Our target was a ChsH2 C-terminal OB-fold domain-containing protein from Chloroflexota, or possibly one domain of it. The site was a largely hydrophobic stretch of beta sheet, with an exposed strand edge and an adjoining loop.

The target sequence: MINEYKNGLTKNRIIGALCPKCETKFLLPRPICNVCNNNNLEHIELSGKGVVIGFTQVAVVPTKMSKIGFSAENPYWTCIVALEEGINIPAVLNVTGIDSFKQPFIGMKVSAVFGRENRIYFEPI

The starting design, an 87-residue minibinder: QYIQRHYWKVDGKLYYLKLIFEVEKDKNGNPVPKILKAEAEVNGKKVTIKSDSLTEDGLKEALKKIGAKEKSFEIVLQFLKFFLFNN

The two are predicted to dock like this:
């Protein structure tokens, strides 16, 4: 299941699951619906589009993120995105712009971007 | 000490979680947070959660006391998991 998700990311696809019995959707492919215990879930492709429903400015930048240019002087954001499908997904939010005061806000429309190292982050639409 | 602030909105209510922490280094020299306490707020009601109560159940119980809805538990747990395991 995790390999199917990772393989989808290499193809710029977000693969989740749908339980056809109770219609619950999941971010990751899984063998069993944890709502109704149905064991025949379908793979679905998620749109990667949604709105920010929460955000965080990262106070201490990990070494991995500092290698790509983030610092105390150039901080980065994480967010929770409510996808159009009704699934929440946490990710890095890349708010790029020409001014330093741009910051996320609740309700900001965003879309998924597939970066290096098999990762999803979001950018404003 | 360091402070990290989380903001989110559920059903028109704005939620806030402040994590207060120290920074340690792992075996590779990467900064890793050591959470000392958390402070949560919704609609002006506040609660402090000390590190020994900063568990999934402790956070849920504290958030219930200040009027948090069940949807917020999932969101705040996603923030904590992302913060503690992916940053």
């Amino acid at each position: 299941m995790i390999n199917e998700y990772k393989n989808g990311l290499t193809k710029n696809r977000i693969i989740g699951a749908l339980c056809p019995k109770c219609e619950t959707k999941f971010l990751l492919p899984r063998p069993i619906c944890n709502v109704c215990n149905n064991n025949n879930l379908e793979h679905i492709e998620l749109s990667g589009k949604g709105v920010v429903i929460g955000f965080t400015q990262v106070a201490v930048v990990p070494t991995k993120m500092s290698k790509i240019g983030f610092s105390a002087e150039n901080p980065y954001w994480t967010c929770i995105v409510a996808l159009e499908e009704g699934i929440n997904i946490p990710a890095v939010l890349n708010v790029t712009g020409i001014d330093s005061f741009k910051q996320p806000f609740i309700g900001m429309k965003v879309s998924a971007v597939f970066g290096r190292e098999n990762r999803i982050y979001f950018e404003p639409i | 000490q360091y402070i990290q602030r989380h903001y989110w909105k559920v059903d028109g209510k704005l939620y806030y979680l402040k994590l207060i922490f120290e920074v340690e280094k792992d075996k590779n020299g990467n900064p890793v947070p050591k959470i000392l306490k958390a402070e949560a707020e919704v609609n002006g009601k506040k609660v402090t959660i000390k590190s020994d109560s900063l568990t999934e159940d402790g956070l849920k119980e504290a958030l219930k006391k200040i009027g948090a809805k069940e949807k917020s538990f999932e969101i705040v747990l996603q923030f904590l998991k992302f913060f503690l395991f992916n940053n």

All structures and binding effects here were computed, not measured. In each round, a script changed the best design so far, which we'll call the reference.

## Round 1: Tyr2Leu and Phe21Asp

We began with two binder rings that rested on target Val60, with Phe21 also touching Ala59. Predicted affinity fell, and no reliable pose emerged. Losing both rings and putting a charge beside valine plausibly spoiled a hydrophobic patch.

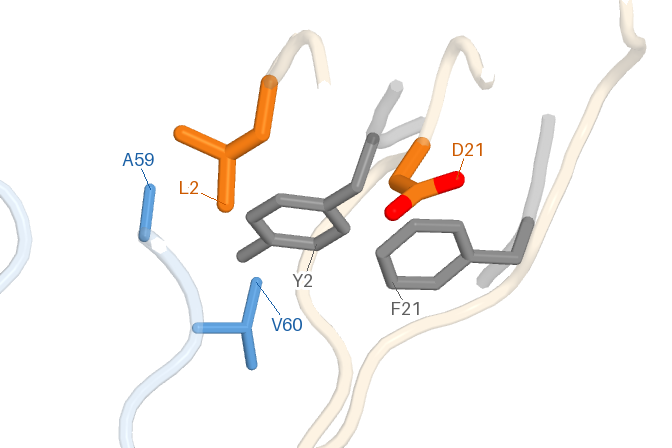
Tyr2Leu and Phe21Asp near target Ala59 and Val60, with old side chains gray, new ones orange and target residues blue. Each close-up shows one of several predicted models, with close polar atoms joined by dashes; only those that persist from model to model count as bonds in the text.

## Round 2: Arg5Met and Lys9Asp

Binder Arg5 grazed the target's edge strand, while Lys9 paired backbones with target Ile53 and lay against Ile106. The modelled hold weakened, and the binder's placement became uncertain. Short, charged aspartate may have been a poor substitute for lysine's long hydrocarbon stem.

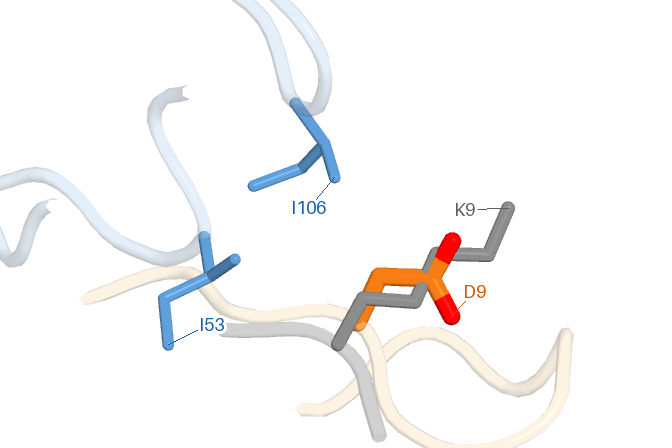
Lys9Asp near target Ile53 and Ile106.

## Round 3: Tyr2Leu and Phe79Tyr

Tyr2 covered target Val60, and Phe79, on the binder's second helix, sat against target Gly54, Phe55 and Ile80. This pair was predicted to impair binding. Without a trustworthy pose, we could only suspect the lost ring or the cost of burying a hydroxyl.

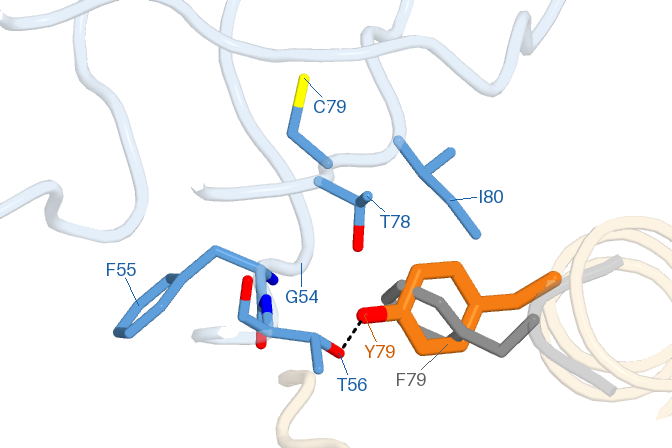
Phe79Tyr among target Gly54, Phe55, Thr56, Thr78 and Ile80.

## Round 4: Lys9Tyr and Asn87Leu

Lys9 met target Ile53 and Ile106, while the binder's last residue, Asn87, brushed target Pro62. Against the reference, computed binding came out worse. No dependable pose was available to explain why.

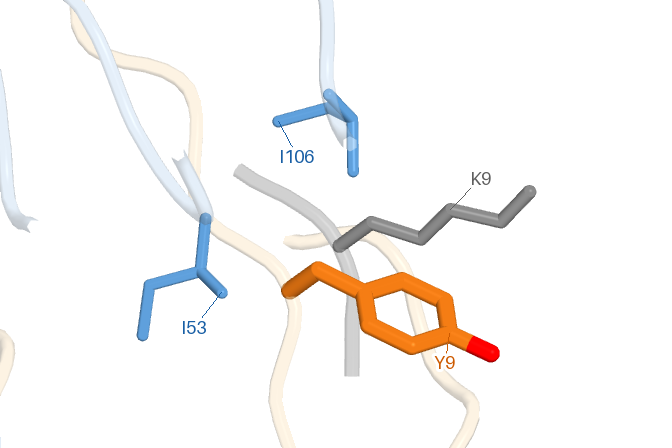
Lys9Tyr near target Ile53 and Ile106.

## Round 5: Lys81Tyr and Asn87His

Lys81, on the binder's second helix, had no lasting target contact, and Asn87 only skimmed target Pro62. Predicted affinity improved greatly, and this design became the reference.

Tyr81 found no steady partner either, His87 just reached target Lys64, and binder Gln4 lost its hydrogen bond to the backbone of target Ala59. These contacts didn't explain the gain, and neither change could be credited alone.

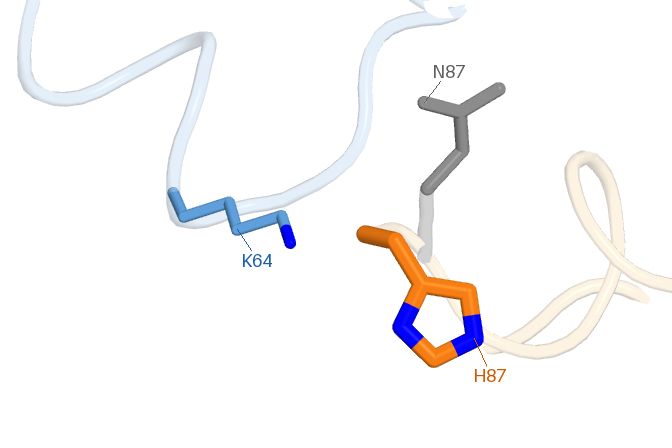
Asn87His near target Lys64, with the old binder laid onto the new pose.

## Round 6: Val42Ser and Gln78Met

Binder Val42 made no steady target contact. Gln78 lay against target Asn88 and Pro90, hydrogen-bonding to the Asn88 backbone. In this variant the modelled hold was stronger, so both changes were carried forward.

Met78 gave up that bond, kept both neighbours and reached target Ile80, while Ser42 stayed out of the interface. At target Thr56, binder Arg5 gained a backbone hydrogen bond and Gln4 lost its packing. Methionine's flexible, nonpolar chain probably suited this surface, although it wasn't tested alone.

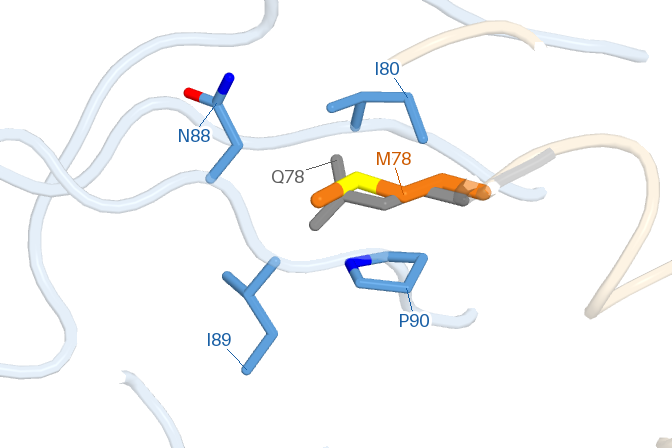
Gln78Met near target Ile80, Asn88 and Pro90.

## Round 7: His6Gln and His87Asn

In the new reference, binder His6 leaned on target Thr56, and His87 on Pro62. Replacing both was predicted to impair binding severely. Both amides kept those contacts, so the cause was unclear, though flat rings may have fitted more closely.

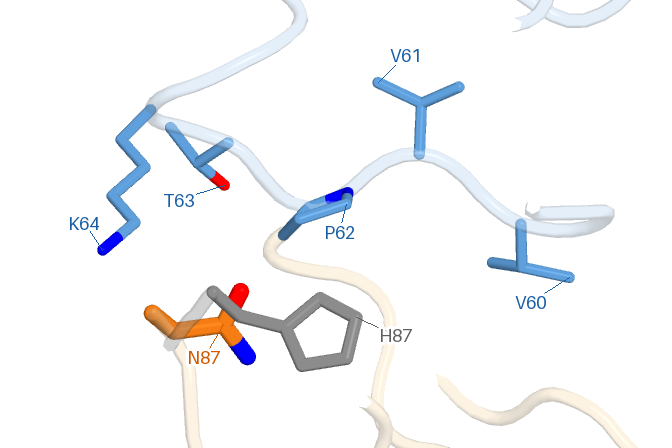
His87Asn beside target residues Val60 through Lys64.

## Round 8: His6Asn and His87Phe

The same histidines, against target Thr56 and Pro62, changed again. Computed binding came out about equal, so the reference stayed. Asn6 hydrogen-bonded to target Thr56, and Phe87 moved onto Val60. Together with the previous round, this hinted that a ring at 87, a compact polar residue at 6, or both mattered.

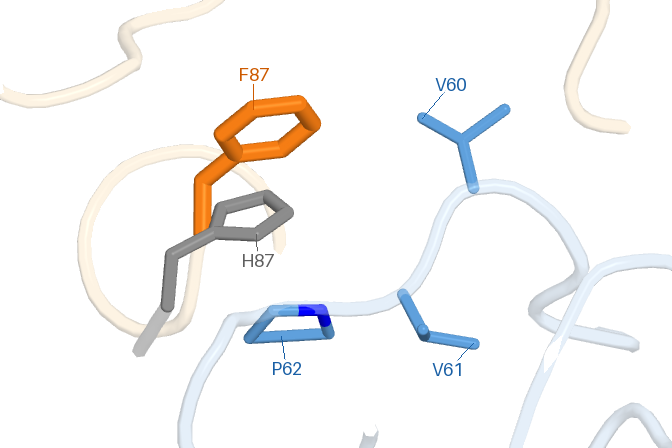
His87Phe beside target Val60, Val61 and Pro62.

## Round 9: Arg5Lys and Val23Ile

Binder Arg5 had its backbone hydrogen bond with target Thr56, and Val23 scarcely reached Val60. Predicted affinity was essentially retained, and neither change was adopted. The larger Ile23 settled against target Val60, while Lys5 kept the charge but lost the bond, so small effects may have cancelled.

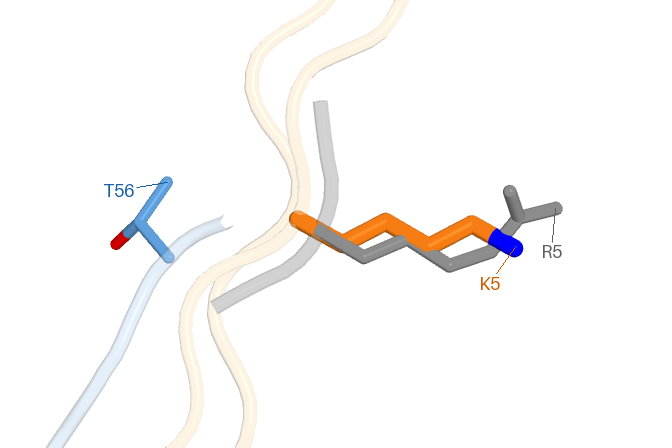
Arg5Lys near target Thr56.

## Round 10: His6Leu and Lys9Met

Binder His6 touched target Thr56, and Lys9 met Ile53 and Ile106. With both made nonpolar, the modelled hold was far weaker. Yet those contacts survived, and binder Gln4 even gained hydrogen bonds. The contacts offered no explanation, though the strand may have needed polarity or charge here.

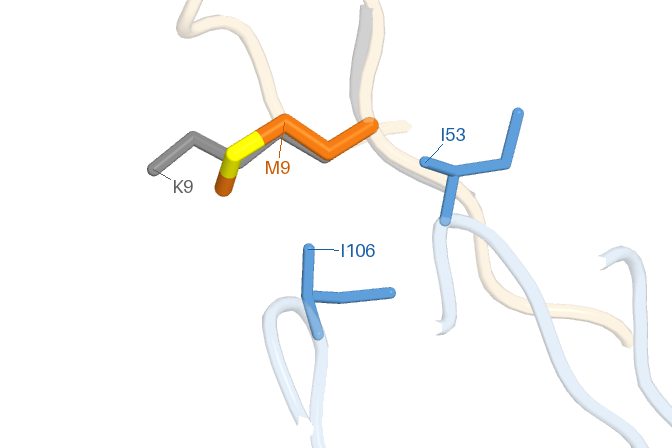
Lys9Met near target Ile53 and Ile106.

## Round 11: Phe79Asn and Phe82Leu

On the binder's helix, Phe79 covered target Gly54, Phe55 and Ile80, and Phe82 covered Thr78, Pro90 and Ala91. These changes were predicted to impair binding.

Leu82 kept its partners, while Asn79 hydrogen-bonded to target Thr78 but left Gly54 and Phe55. Lost aromatic surface perhaps outweighed that bond and binder Ile3's new contacts with target Ala59 and Val60.

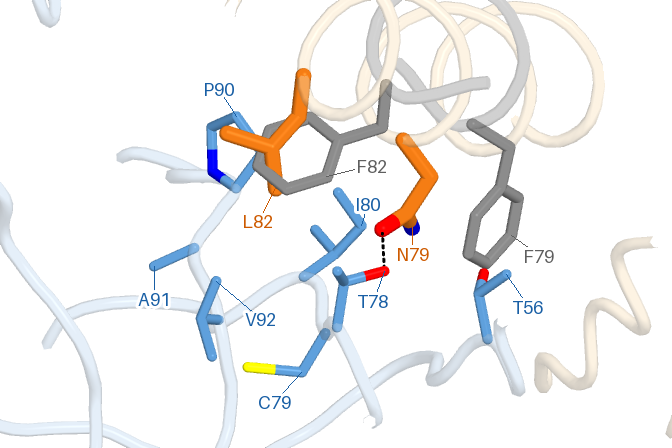
Phe79Asn and Phe82Leu near target Thr78, Ile80, Pro90 and Ala91.

## Round 12: Tyr2Trp and Phe21Tyr

We returned to the two binder rings on target Val60. Computed binding was worse than the reference's. Both replacements still touched Val60, and binder Asn30 gained a hydrogen bond to target Thr63. Nothing there explained the decline, though extra bulk or the added hydroxyl may have fitted poorly.

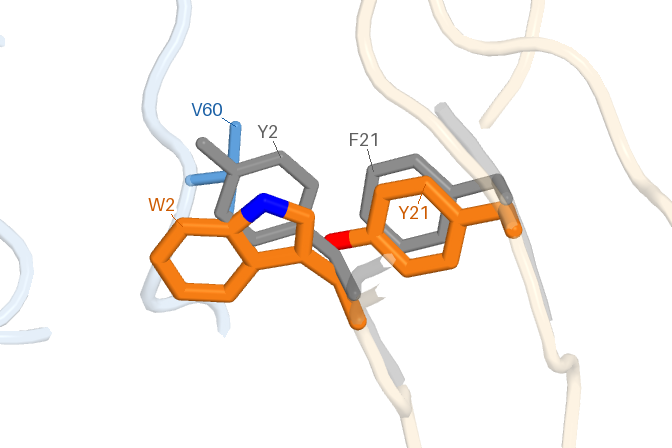
Tyr2Trp and Phe21Tyr near target Val60.

## Round 13: Gln4Glu and Tyr7Phe

Binder Gln4 skimmed target Thr56 through Val58, while Tyr7 lay against Phe55 and paired backbones with it. Predicted affinity held about level, leaving the reference in place. Glu4 rested on target Thr56, and Phe7 preserved both interactions with Phe55, suggesting that the hydroxyl was dispensable.

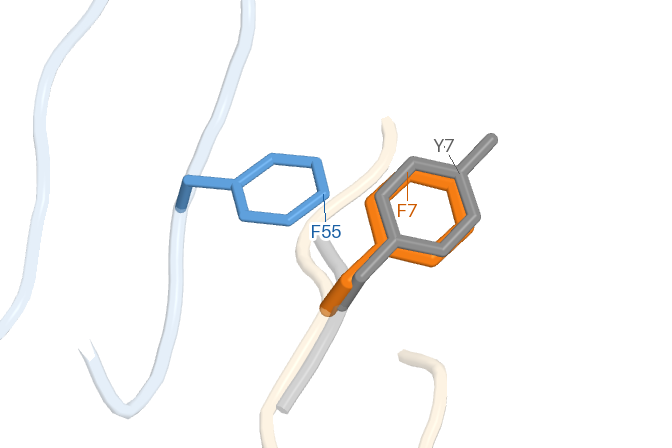
Tyr7Phe near target Phe55.

## Round 14: Ile75Gln and Phe79Ser

Binder Ile75 sat on target Ile53, and Phe79 on Gly54, Phe55 and Ile80. The modelled hold was roughly unchanged, and the reference stood.

Gln75 hydrogen-bonded to the backbone of target Ile53, Ser79 bonded to Thr56, and both touched Ile80. Binder Tyr2 and Phe21 left target Val60 as binder Ile3 paired with Ala59. The new bonds apparently offset the lost packing.

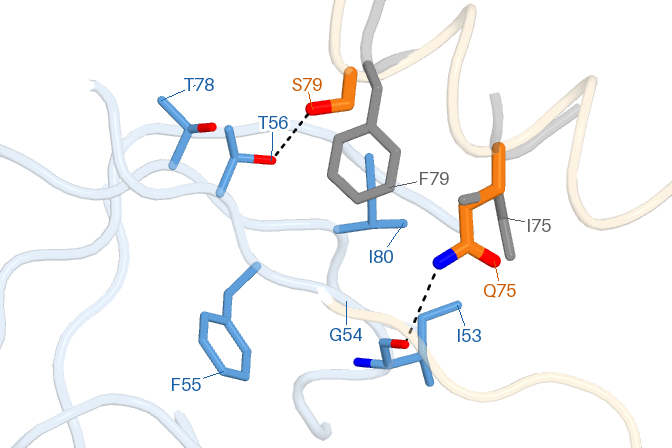
Ile75Gln and Phe79Ser near target Ile53, Thr56 and Ile80.

## Round 15: Phe82Asn and Asn86Phe

Binder Phe82 covered target Thr78, Pro90 and Ala91, while Asn86 brushed Pro62 and Arg119. The swap made little predicted difference to binding and wasn't kept. Asn82 retained only glancing contact, but Phe86 settled on target Pro62 and Lys64, possibly trading one patch for another.

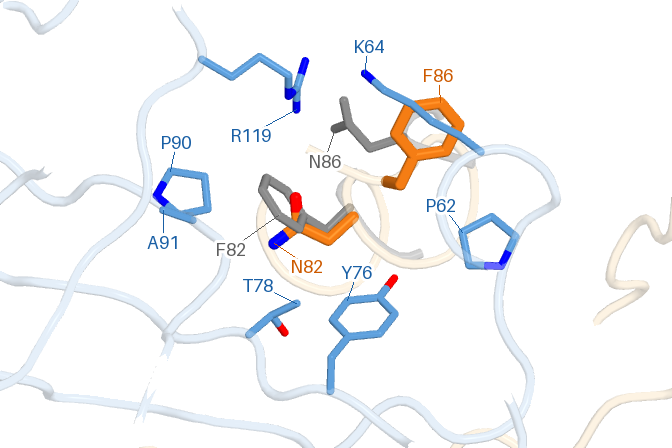
Phe82Asn and Asn86Phe near target Pro62, Lys64, Pro90 and Ala91.

## Round 16: Arg5Glu and Phe21Tyr

Binder Arg5 made a backbone hydrogen bond with target Thr56, and Phe21 touched Val60. Against the reference, computed binding came out worse. Tyr21 kept its contact, and Glu5 lost the bond. Lysine had lost it too without a net penalty, so the reversed charge or the new hydroxyl seemed likelier causes.

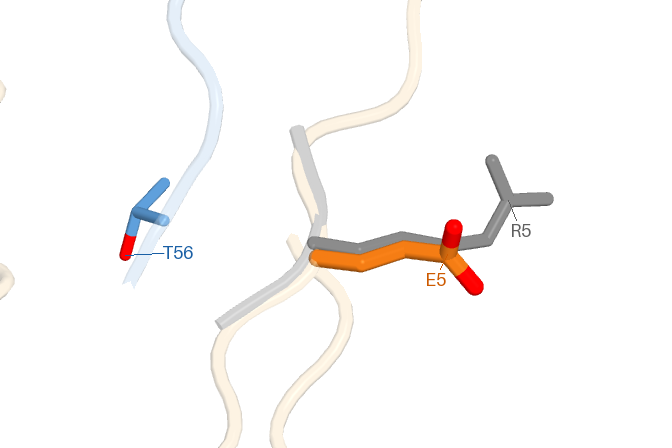
Arg5Glu near target Thr56.

## What this target wanted

The best design came from round 6 and carried Val42Ser, Gln78Met, Lys81Tyr and Asn87His. Its predicted binding was far better than the start's, with a confidently modelled interface.

Its sequence: QYIQRHYWKVDGKLYYLKLIFEVEKDKNGNPVPKILKAEAESNGKKVTIKSDSLTEDGLKEALKKIGAKEKSFEIVLMFLYFFLFNH

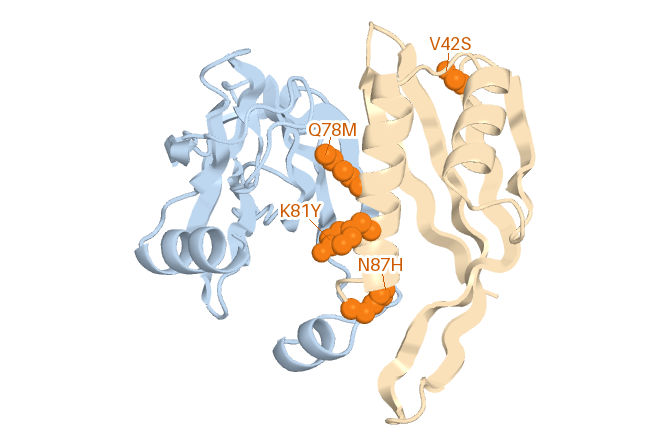
The final complex, with the target pale blue, the binder pale orange and side chains that differ from the start as orange spheres.

So what did the predictions favor? First, a binder strand running along the target's edge, with backbone hydrogen bonds from positions 5, 7 and 9 to target Thr56, Phe55 and Ile53. The better designs had arginine or lysine at 5, histidine or asparagine at 6, an aromatic ring at 7 and lysine at 9.

Second, they favored hydrophobic cover: binder Tyr2 and Phe21 on target Val60, and binder Ile75, Met78, Phe79 and Phe82 across target Ile53, Ile80 and Pro90. Polar replacements on that helix at best broke even, alongside new contacts. Third, they favored a ring at binder position 87 near the target's loop, accompanied by Tyr81, whose role remained unexplained.

They argued against acidic residues at binder positions 5, 9 and 21, against making 6 and 9 nonpolar together, and against altering the rings at 2 and 21. Because every change came with a partner, each of these preferences remained an inference.